Antibody substitutions against an archaeal HEPN domain protein

This site asks an antibody to handle mixed chemistry. On a largely helical surface of a HEPN domain-containing protein from a Candidatus Bathyarchaeota archaeon, aspartates and lysines lie among serines and aliphatic side chains. A binder has to cover the nonpolar parts while replacing the water it strips from the polar ones.

The target sequence is: MEPALRGIIEKVIDEELSDDKLGSNHSVFNAFKDRGLIDSVSSAMFGRVYMRAYQAWLDYKASHAEEPRPEEAVELVRIFETRAIEIKSKITGIASL

The starting antibody Fv is: VH: EVQLVQSGAEVKKPGSSVKVSCKASGGTSDFYGYSWVRQAPGQGLEWMGVILPNFGSANYAQKFQGRVTITADESTSTAYMELSSLRSEDTAVYYCARVDRDKKTGRKSAYWGQGTLVTVSS VL: NFMLTQPHSVSESPGKTVTISCTRSSGIIVLAPVQWYQQRPGSAPTTVIYDNDNRQSGVPDRFSGSIDSSSNSASLTISGLKTEDEADYYCQSFDDSTDQNVFGGGTKLTVL

The predicted pose of the binder on its target:
């Protein structure tokens, strides 16, 4: 994965972990849980962070007239594995005692 | 330093409802939540739910889903827990707890109310 | 939901060190921060440790928390035991699969 692309992905993850984003997303997913559409707000929030990073990857490739590479998808997952404790801690910190 | 003062003890009949208040003073954090935790006589701590007033969202323990409602009034810095369809098994001390997080460092500060005894008897 | 299992009771002499364990039944404990609470007889709980190993302000440095990934457990360690440490101690963690705060069963610490 190019350093420029990795930088964009890491920045999008940081933005999704801001208090404003976490709070608004918690409210939306809590409404879905109340209606029985999902079982876990925290799991949905993790999935949203991933999908925002995934979209940033696709947008970058499209803007450079390039196809997404399978190796880049593996690296994207690895970024999330490396940051998993941080991401989960910020997400659960909203509702954890 | 935040201080939490809860409403006084209550005696309730089975099938009724109780609403316990928890008034906060001192703190100014923008990122905080109120949890409600109960303790039956001789038993351990049992989490009931949490409210995040700034986000307008609440999350309830599965055991209490449908019977508990947690609300907050930010203008008075007061959280409320209402438990309906009371049973004798609901006899417990009900605690509020407030968790504040420092936006910059993520440091947590936790505060507990003095507890409110709710007795459910015929 | 997972369970957090604590010993029912532990005891130790003043000045000694005691460790209270908190074992998670399923999932990975290191991915969910653990809190520790102290409850003296007749009193409300107070928070001692948050996020695995951080002391809340005003808690003496003789209280410490740790995580052991291999046993899927957390531990509260109290060194230099004092008689005022006699209390019930609870661990707690968050189950992000169901959005539930889960308490351990509690441990009664006796200081003899």
């Amino acid at each position: 994965m190019e350093p420029a692309l990795r930088g964009i992905i890491e920045k999008v993850i940081d933005e999704e972990l801001s208090d404003d984003k976490l709070g608004s997303n918690h409210s939306v997913f809590n409404a879905f849980k109340d209606r029985g559409l999902i079982d876990s707000v925290s799991s949905a929030m993790f999935g949203r962070v991933y999908m925002r990073a995934y979209q940033a990857w696709l947008d970058y490739k499209a803007s450079h007239a390039e196809e997404p590479r399978p190796e880049e998808a593996v690296e994207l997952v690895r970024i999330f594995e490396t940051r998993a404790i941080e991401i989960k801690s910020k997400i659960t910190g909203i509702a954890s005692l | 330093e935040v201080q939490l003062v809860q409403s006084g003890a209550e005696v309730k009949k089975p099938g009724s409802s109780v609403k316990v208040s928890c008034k906060a003073s001192g703190g100014t954090s923008d990122f905080y939540g109120y949890s409600w935790v109960r303790q039956a006589p001789g038993q351990g701590l049992e989490w009931m739910g949490v409210i995040l007033p700034n986000f307008g969202s609440a999350n309830y323990a599965q055991k209490f889903q449908g019977r508990v409602t947690i609300t907050a009034d930010e203008s008075t810095s007061t959280a409320y827990m209402e438990l309906s369809s009371l049973r004798s098994e609901d006899t417990a001390v009900y605690y509020c707890a407030r968790v504040d997080r420092d936006k910059k460092t993520g440091r947590k500060s936790a505060y507990w109310g003095q507890g409110t005894l709710v007795t459910v008897s015929s | 939901n997972f369970m957090l299992t604590q010993p029912h009771s532990v005891s130790e002499s003043p000045g000694k060190t005691v460790t209270i364990s908190c074992t998670r039944s399923s999932g990975i404990i290191v991915l969910a921060p653990v809190q520790w609470y102290q409850q003296r007889p007749g009193s409300a709980p107070t928070t001692v440790i948050y996020d695995n190993d951080n002391r809340q302000s005003g808690v003496p440095d003789r209280f410490s928390g740790s995580i052991d990934s291999s046993s899927n457990s957390a531990s509260l360690t109290i060194s230099g035991l004092k008689t005022e440490d006699e209390a019930d101690y609870y661990c707690q963690s968050f189950d992000d699969s169901t959005d539930q705060n889960v308490f351990g069963g509690g441990t009664k610490l006796t200081v003899l």

Numbering runs sequentially along each chain and follows no antibody scheme. All structures and changes in binding here are predictions, not measurements. Each design is built on the baseline, the best design so far, and compared with it.

Design 1 makes heavy-chain S57N in CDR-H2, and predicted binding is about unchanged. The serine hydrogen-bonds to target H26 and rests against target N30, whereas asparagine keeps the N30 contact and moves its hydrogen bond there. This looks like an even trade, and the starting design remains the baseline.

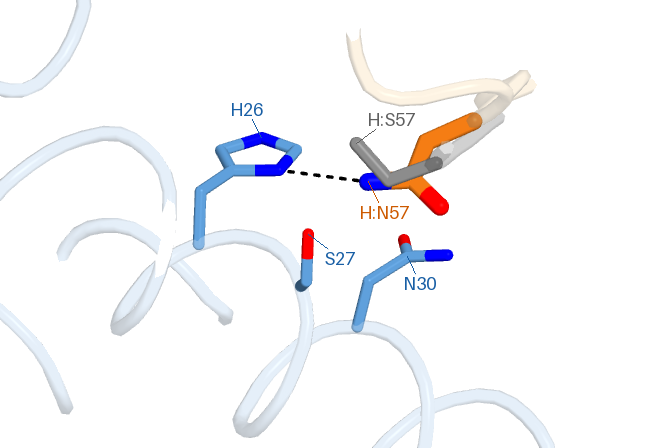
Heavy-chain S57N near target H26, S27 and N30, with the old side chain gray, the new one orange and target residues blue. Throughout, dashed lines are the polar contacts of just the one model drawn; the text follows the consensus of the predictions, so the two can differ.

Design 2, light-chain D99Y in CDR-L3, is computed to be unfavorable. The aspartate forms a salt bridge with target K33 and hydrogen-bonds to target S40 and S42 and the backbone of V41 and S42. Tyrosine cannot be placed reliably, so its contacts are unknown, but a bulky neutral ring is probably a poor replacement for that carboxylate. The aspartate stays.

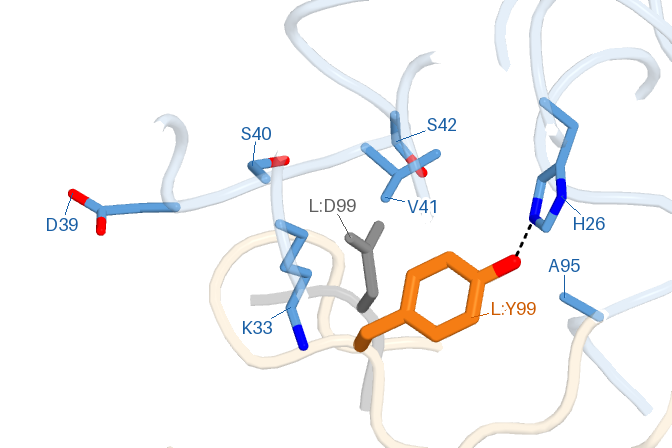
Light-chain D99Y with target K33, S40, V41, S42 and nearby residues.

Design 3 combines heavy-chain S35A in CDR-H1 with light-chain D96S in CDR-L3 and is expected to leave affinity much the same. Alanine sits against target L97, which the serine only grazes. Light-chain residue 96 keeps its backbone hydrogen bond to target S40 but loses its salt bridge to target K88, and heavy-chain K108 and light-chain Y37 release the target L97 backbone. Gains and losses may cancel, and neither substitution is kept.

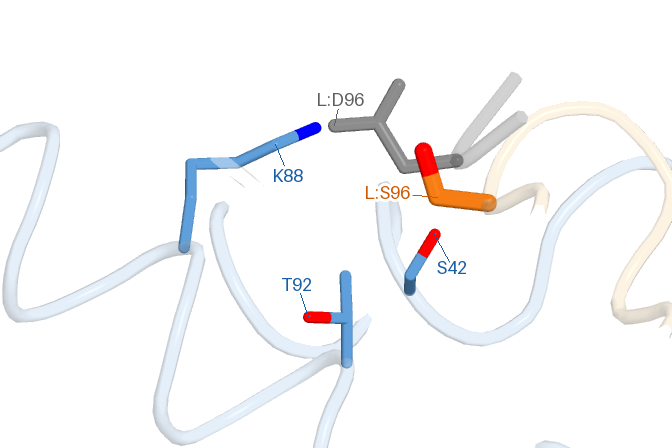
Light-chain D96S with target S42, K88 and T92.

Design 4, heavy-chain F31D in CDR-H1, is computed to be roughly neutral. Phenylalanine lies against target D19, while aspartate leaves that like-charged residue and only brushes target I94. Heavy-chain hydrogen bonds to target H26 and S27 disappear as nonpolar contacts with target I94 and A95 appear, perhaps in compensation. The baseline stands.

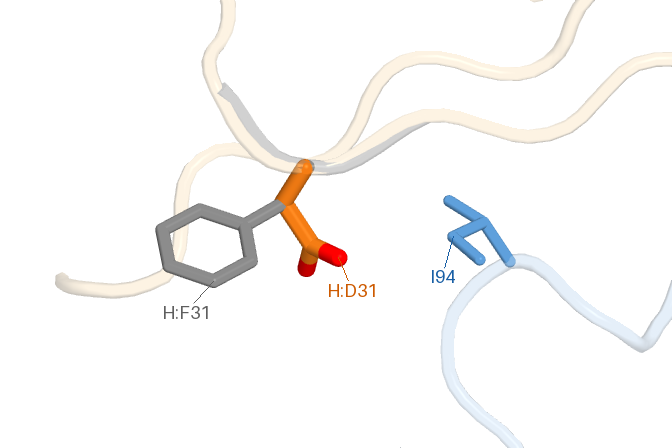
Heavy-chain F31D near target I94, with the old binder superimposed on the new pose.

In design 5, light-chain D99I, predicted binding is weaker. The aspartate's network with target K33 and S40 to S42 is given up, and no dependable arrangement emerges for isoleucine. Since aromatic and branched replacements both fall short, the site probably favors a small, charged hydrogen-bond acceptor. The substitution is dropped.

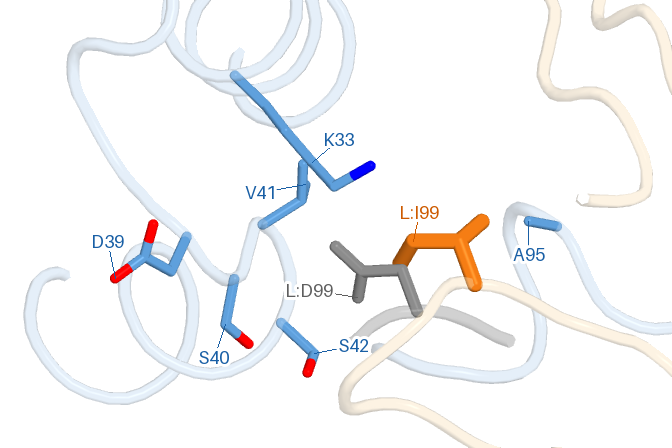
Light-chain D99I with target K33, D39 to S42 and A95.

Design 6, heavy-chain F31S, is expected to enhance affinity. Serine keeps the phenylalanine's contact with target D19 and adds a hydrogen bond to it. A hydroxyl can donate to a carboxylate, which neither phenylalanine nor a charged aspartate side chain can do, and this may explain the difference among them. Although heavy-chain K108 loses its bond to the target L97 backbone and light-chain F94 leaves target A95, this becomes the baseline.

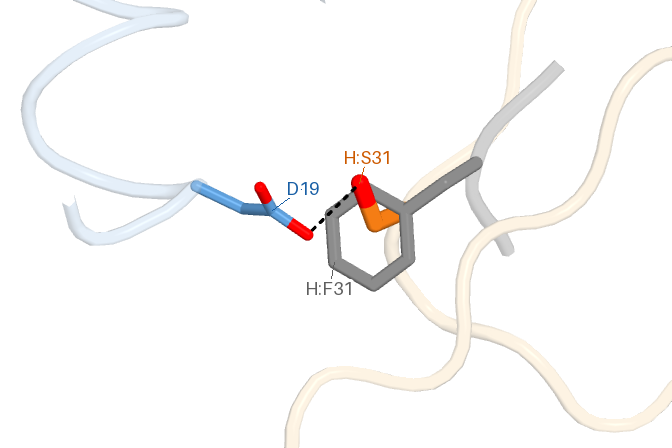
Heavy-chain F31S beside target D19.

Design 7 introduces heavy-chain N54K in CDR-H2 and heavy-chain G106K in CDR-H3, and predicted binding is stronger. Residue 54 goes from having no stable partner to a salt bridge with target D20, while residue 106 makes no lasting contact in either form. The new bridge is a plausible cause, but the substitutions are not tested separately, and heavy-chain K103 loses its own bridge to target D20. Heavy-chain S31 also loses its hydrogen bond to target D19. Both new lysines are carried forward.

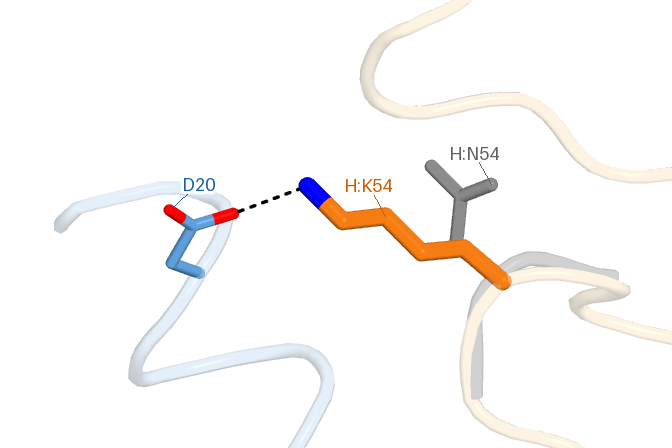
Heavy-chain N54K beside target D20.

Design 8, heavy-chain G33S in CDR-H1, is computed to be favorable. Glycine makes no persistent contact and serine only skims target I94 and S96, so direct contact explains little. Serine may instead restrain the loop. Hydrogen bonds return between heavy-chain S31 and target D19 and between heavy-chain K108 and the target L97 backbone, though heavy-chain R101 loses a salt bridge to target D19. The serine joins the baseline.

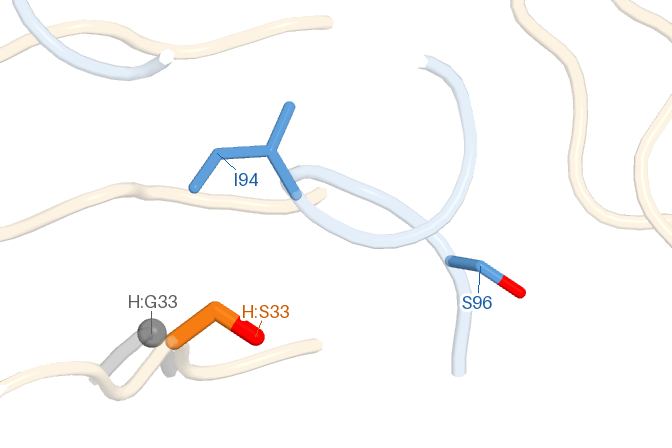
Heavy-chain G33S with target I94 and S96.

Design 9, heavy-chain L52F in CDR-H2, is expected to reduce affinity. Leucine fits against target H26 and I94, but the larger phenylalanine makes only glancing contact with them and with target A95. Heavy-chain S31 also leaves target D19, and heavy-chain V50 leaves target A95. The rigid ring seems to suit this space less well than a branched chain, and leucine is retained.

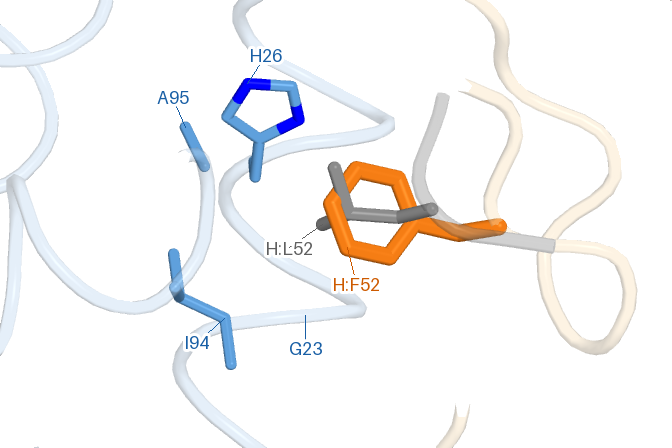
Heavy-chain L52F with target G23, H26, I94 and A95.

With heavy-chain K54R and F55N in design 10, predicted binding is far weaker. In CDR-H2, the lysine's salt bridge to target D20 is lost, and arginine finds no regular partner despite having the same charge. Phenylalanine covers target D20, G23 and S24, whereas asparagine reaches only G23. Either loss could matter, and both substitutions are discarded.

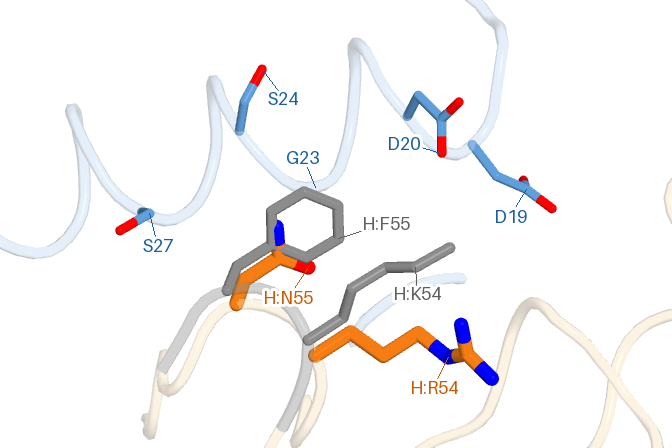
Heavy-chain K54R and F55N with target D19, D20, G23, S24 and S27.

Design 11 makes heavy-chain F55L alone and is computed to be strongly unfavorable. Like asparagine, leucine retains target G23 but loses D20 and S24, and heavy-chain S31 and V50 also lose target contacts. Hydrophobicity alone appears insufficient. Glycine leaves an open patch on a helix, and a broad, flat ring probably covers it better than either smaller side chain. Phenylalanine stays.

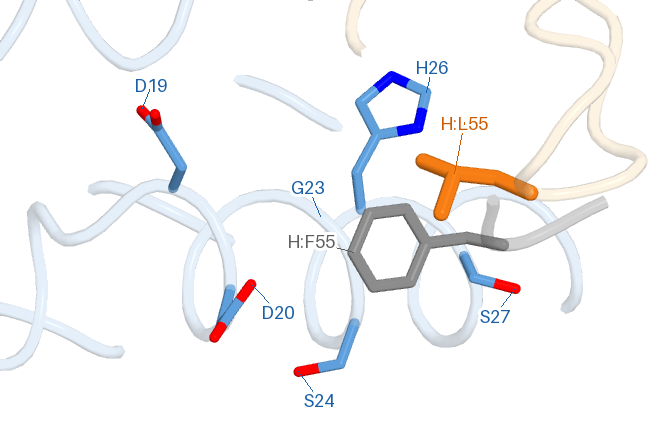
Heavy-chain F55L with target D20, G23, S24 and their neighbors.

Design 12 pairs heavy-chain F55L with heavy-chain S57D, and predicted binding is weaker. Leucine again reaches only target G23. Aspartate preserves the serine's hydrogen bond to target H26, adds another to S27 and lies against N30, while heavy-chain K54 loses its bridge to target D20. The setback is smaller than with F55L alone, which suggests partial compensation, but aspartate is untested beside the phenylalanine. The baseline is unchanged.

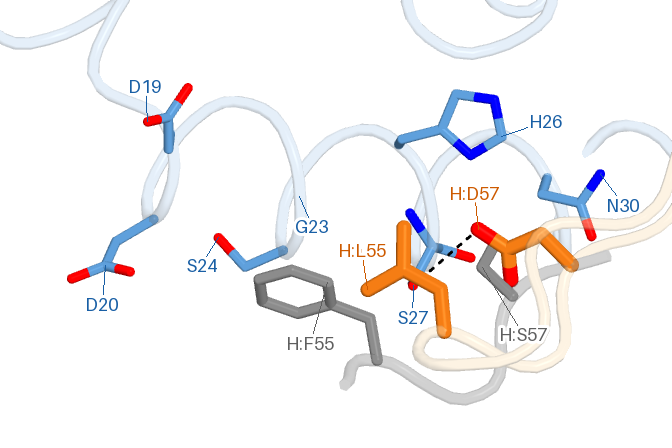
Heavy-chain F55L and S57D with target residues including D20, G23, H26, S27 and N30.

Design 13, heavy-chain R101K in CDR-H3, has little effect on predicted binding. Arginine touches target G93 and hydrogen-bonds to its backbone, whereas lysine makes only faint contact with target D19. Heavy-chain K108 gains a salt bridge to that aspartate, which may offset the loss. The baseline keeps arginine.

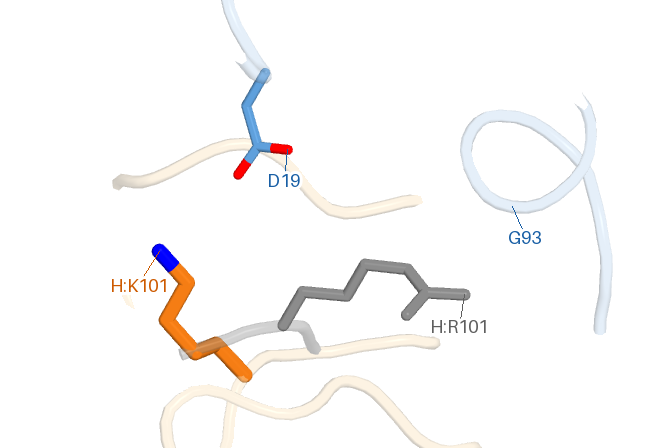
Heavy-chain R101K with target D19 and G93.

Design 14 makes light-chain Q92G and Q100E in CDR-L3 and is expected to enhance affinity. Glycine gives up the glutamine's contact with target L97, and light-chain residue 100 has no sustained contact before or after. Heavy-chain S35 and light-chain Q35 now meet target L97, and heavy-chain R101 regains its bridge to target D19. Removing a side chain may let the target leucine settle between the antibody chains, but the added negative charge could also contribute. The pair enters the baseline together.

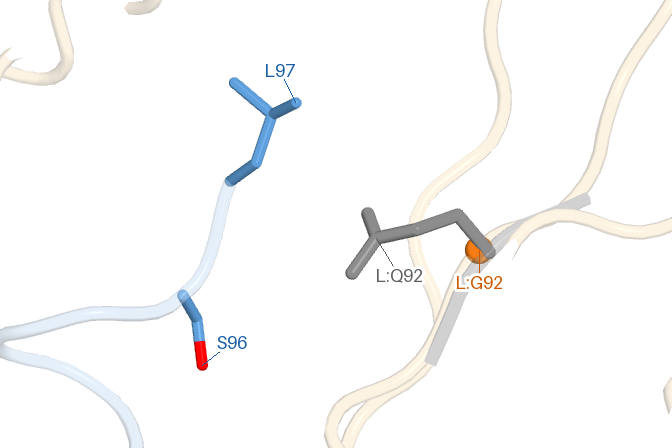
Light-chain Q92G with target S96 and L97.

Design 15, heavy-chain S31Y with heavy-chain S57L, is computed to be unfavorable. Tyrosine touches target D19 and D20, moving the hydrogen bond from the former to the latter. Leucine lies against target H26 and S27 but cannot reproduce the serine's hydrogen bond to H26. Heavy-chain V50 and L52 lose their contacts with target A95, H26 and I94, so added bulk at either position may displace CDR-H2. Neither substitution is kept.

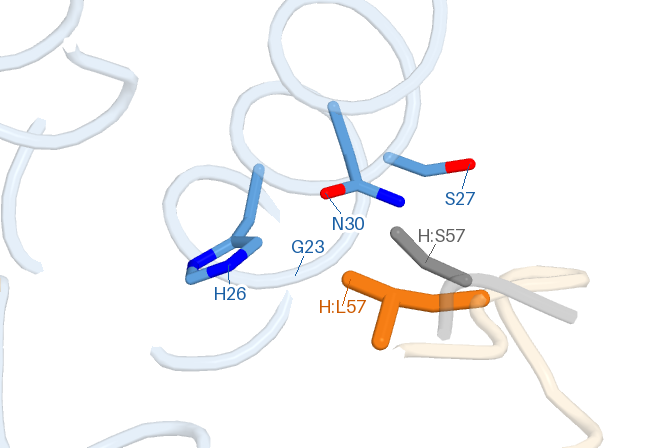
Heavy-chain S57L with target G23, H26, S27 and N30.

Design 14 ranks best overall, with a confidently modelled interface and far stronger predicted binding than the start. It carries heavy-chain F31S, G33S, N54K and G106K, and light-chain Q92G and Q100E.

Its sequence is: VH: EVQLVQSGAEVKKPGSSVKVSCKASGGTSDSYSYSWVRQAPGQGLEWMGVILPKFGSANYAQKFQGRVTITADESTSTAYMELSSLRSEDTAVYYCARVDRDKKTKRKSAYWGQGTLVTVSS VL: NFMLTQPHSVSESPGKTVTISCTRSSGIIVLAPVQWYQQRPGSAPTTVIYDNDNRQSGVPDRFSGSIDSSSNSASLTISGLKTEDEADYYCGSFDDSTDENVFGGGTKLTVL

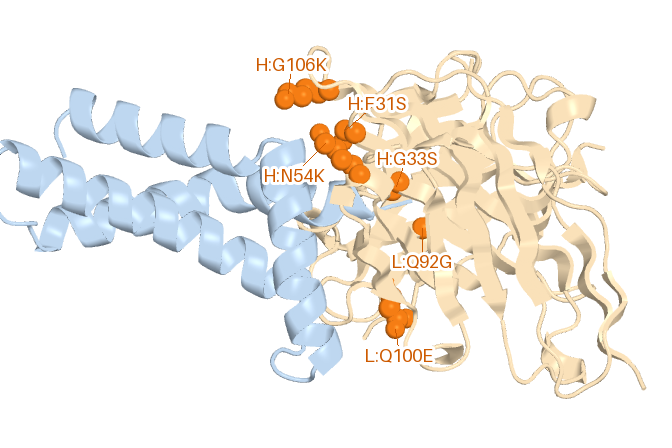
The final complex, with the target pale blue, the antibody pale orange and side chains that differ from the start as orange spheres.

The predictions favor hydrogen-bond donors and positive charge facing target D19 and D20, supplied by heavy-chain S31, K54, R101 and K103. Next to these, shape appears decisive: heavy-chain position 55 prefers an aromatic ring over target G23, and position 52 prefers leucine against target H26 and I94. Heavy-chain position 33 favors serine over glycine, and position 57 accepts a small polar residue, either serine or asparagine.

On the light chain, the predictions favor aspartate at 99, facing target K33 and S40 to S42. Light-chain D96 pairs with target K88, though its loss is tolerated alongside heavy-chain S35A. Target L97 is enclosed by both chains, including heavy-chain V99 and W112 and light-chain Y37 and F103, and may benefit from room at light-chain 92. The changes to avoid, as modelled, are hydrophobic replacements at light-chain 99, smaller nonaromatic residues at heavy-chain 55, phenylalanine at heavy-chain 52, and bulky residues at heavy-chain 31 and 57 together.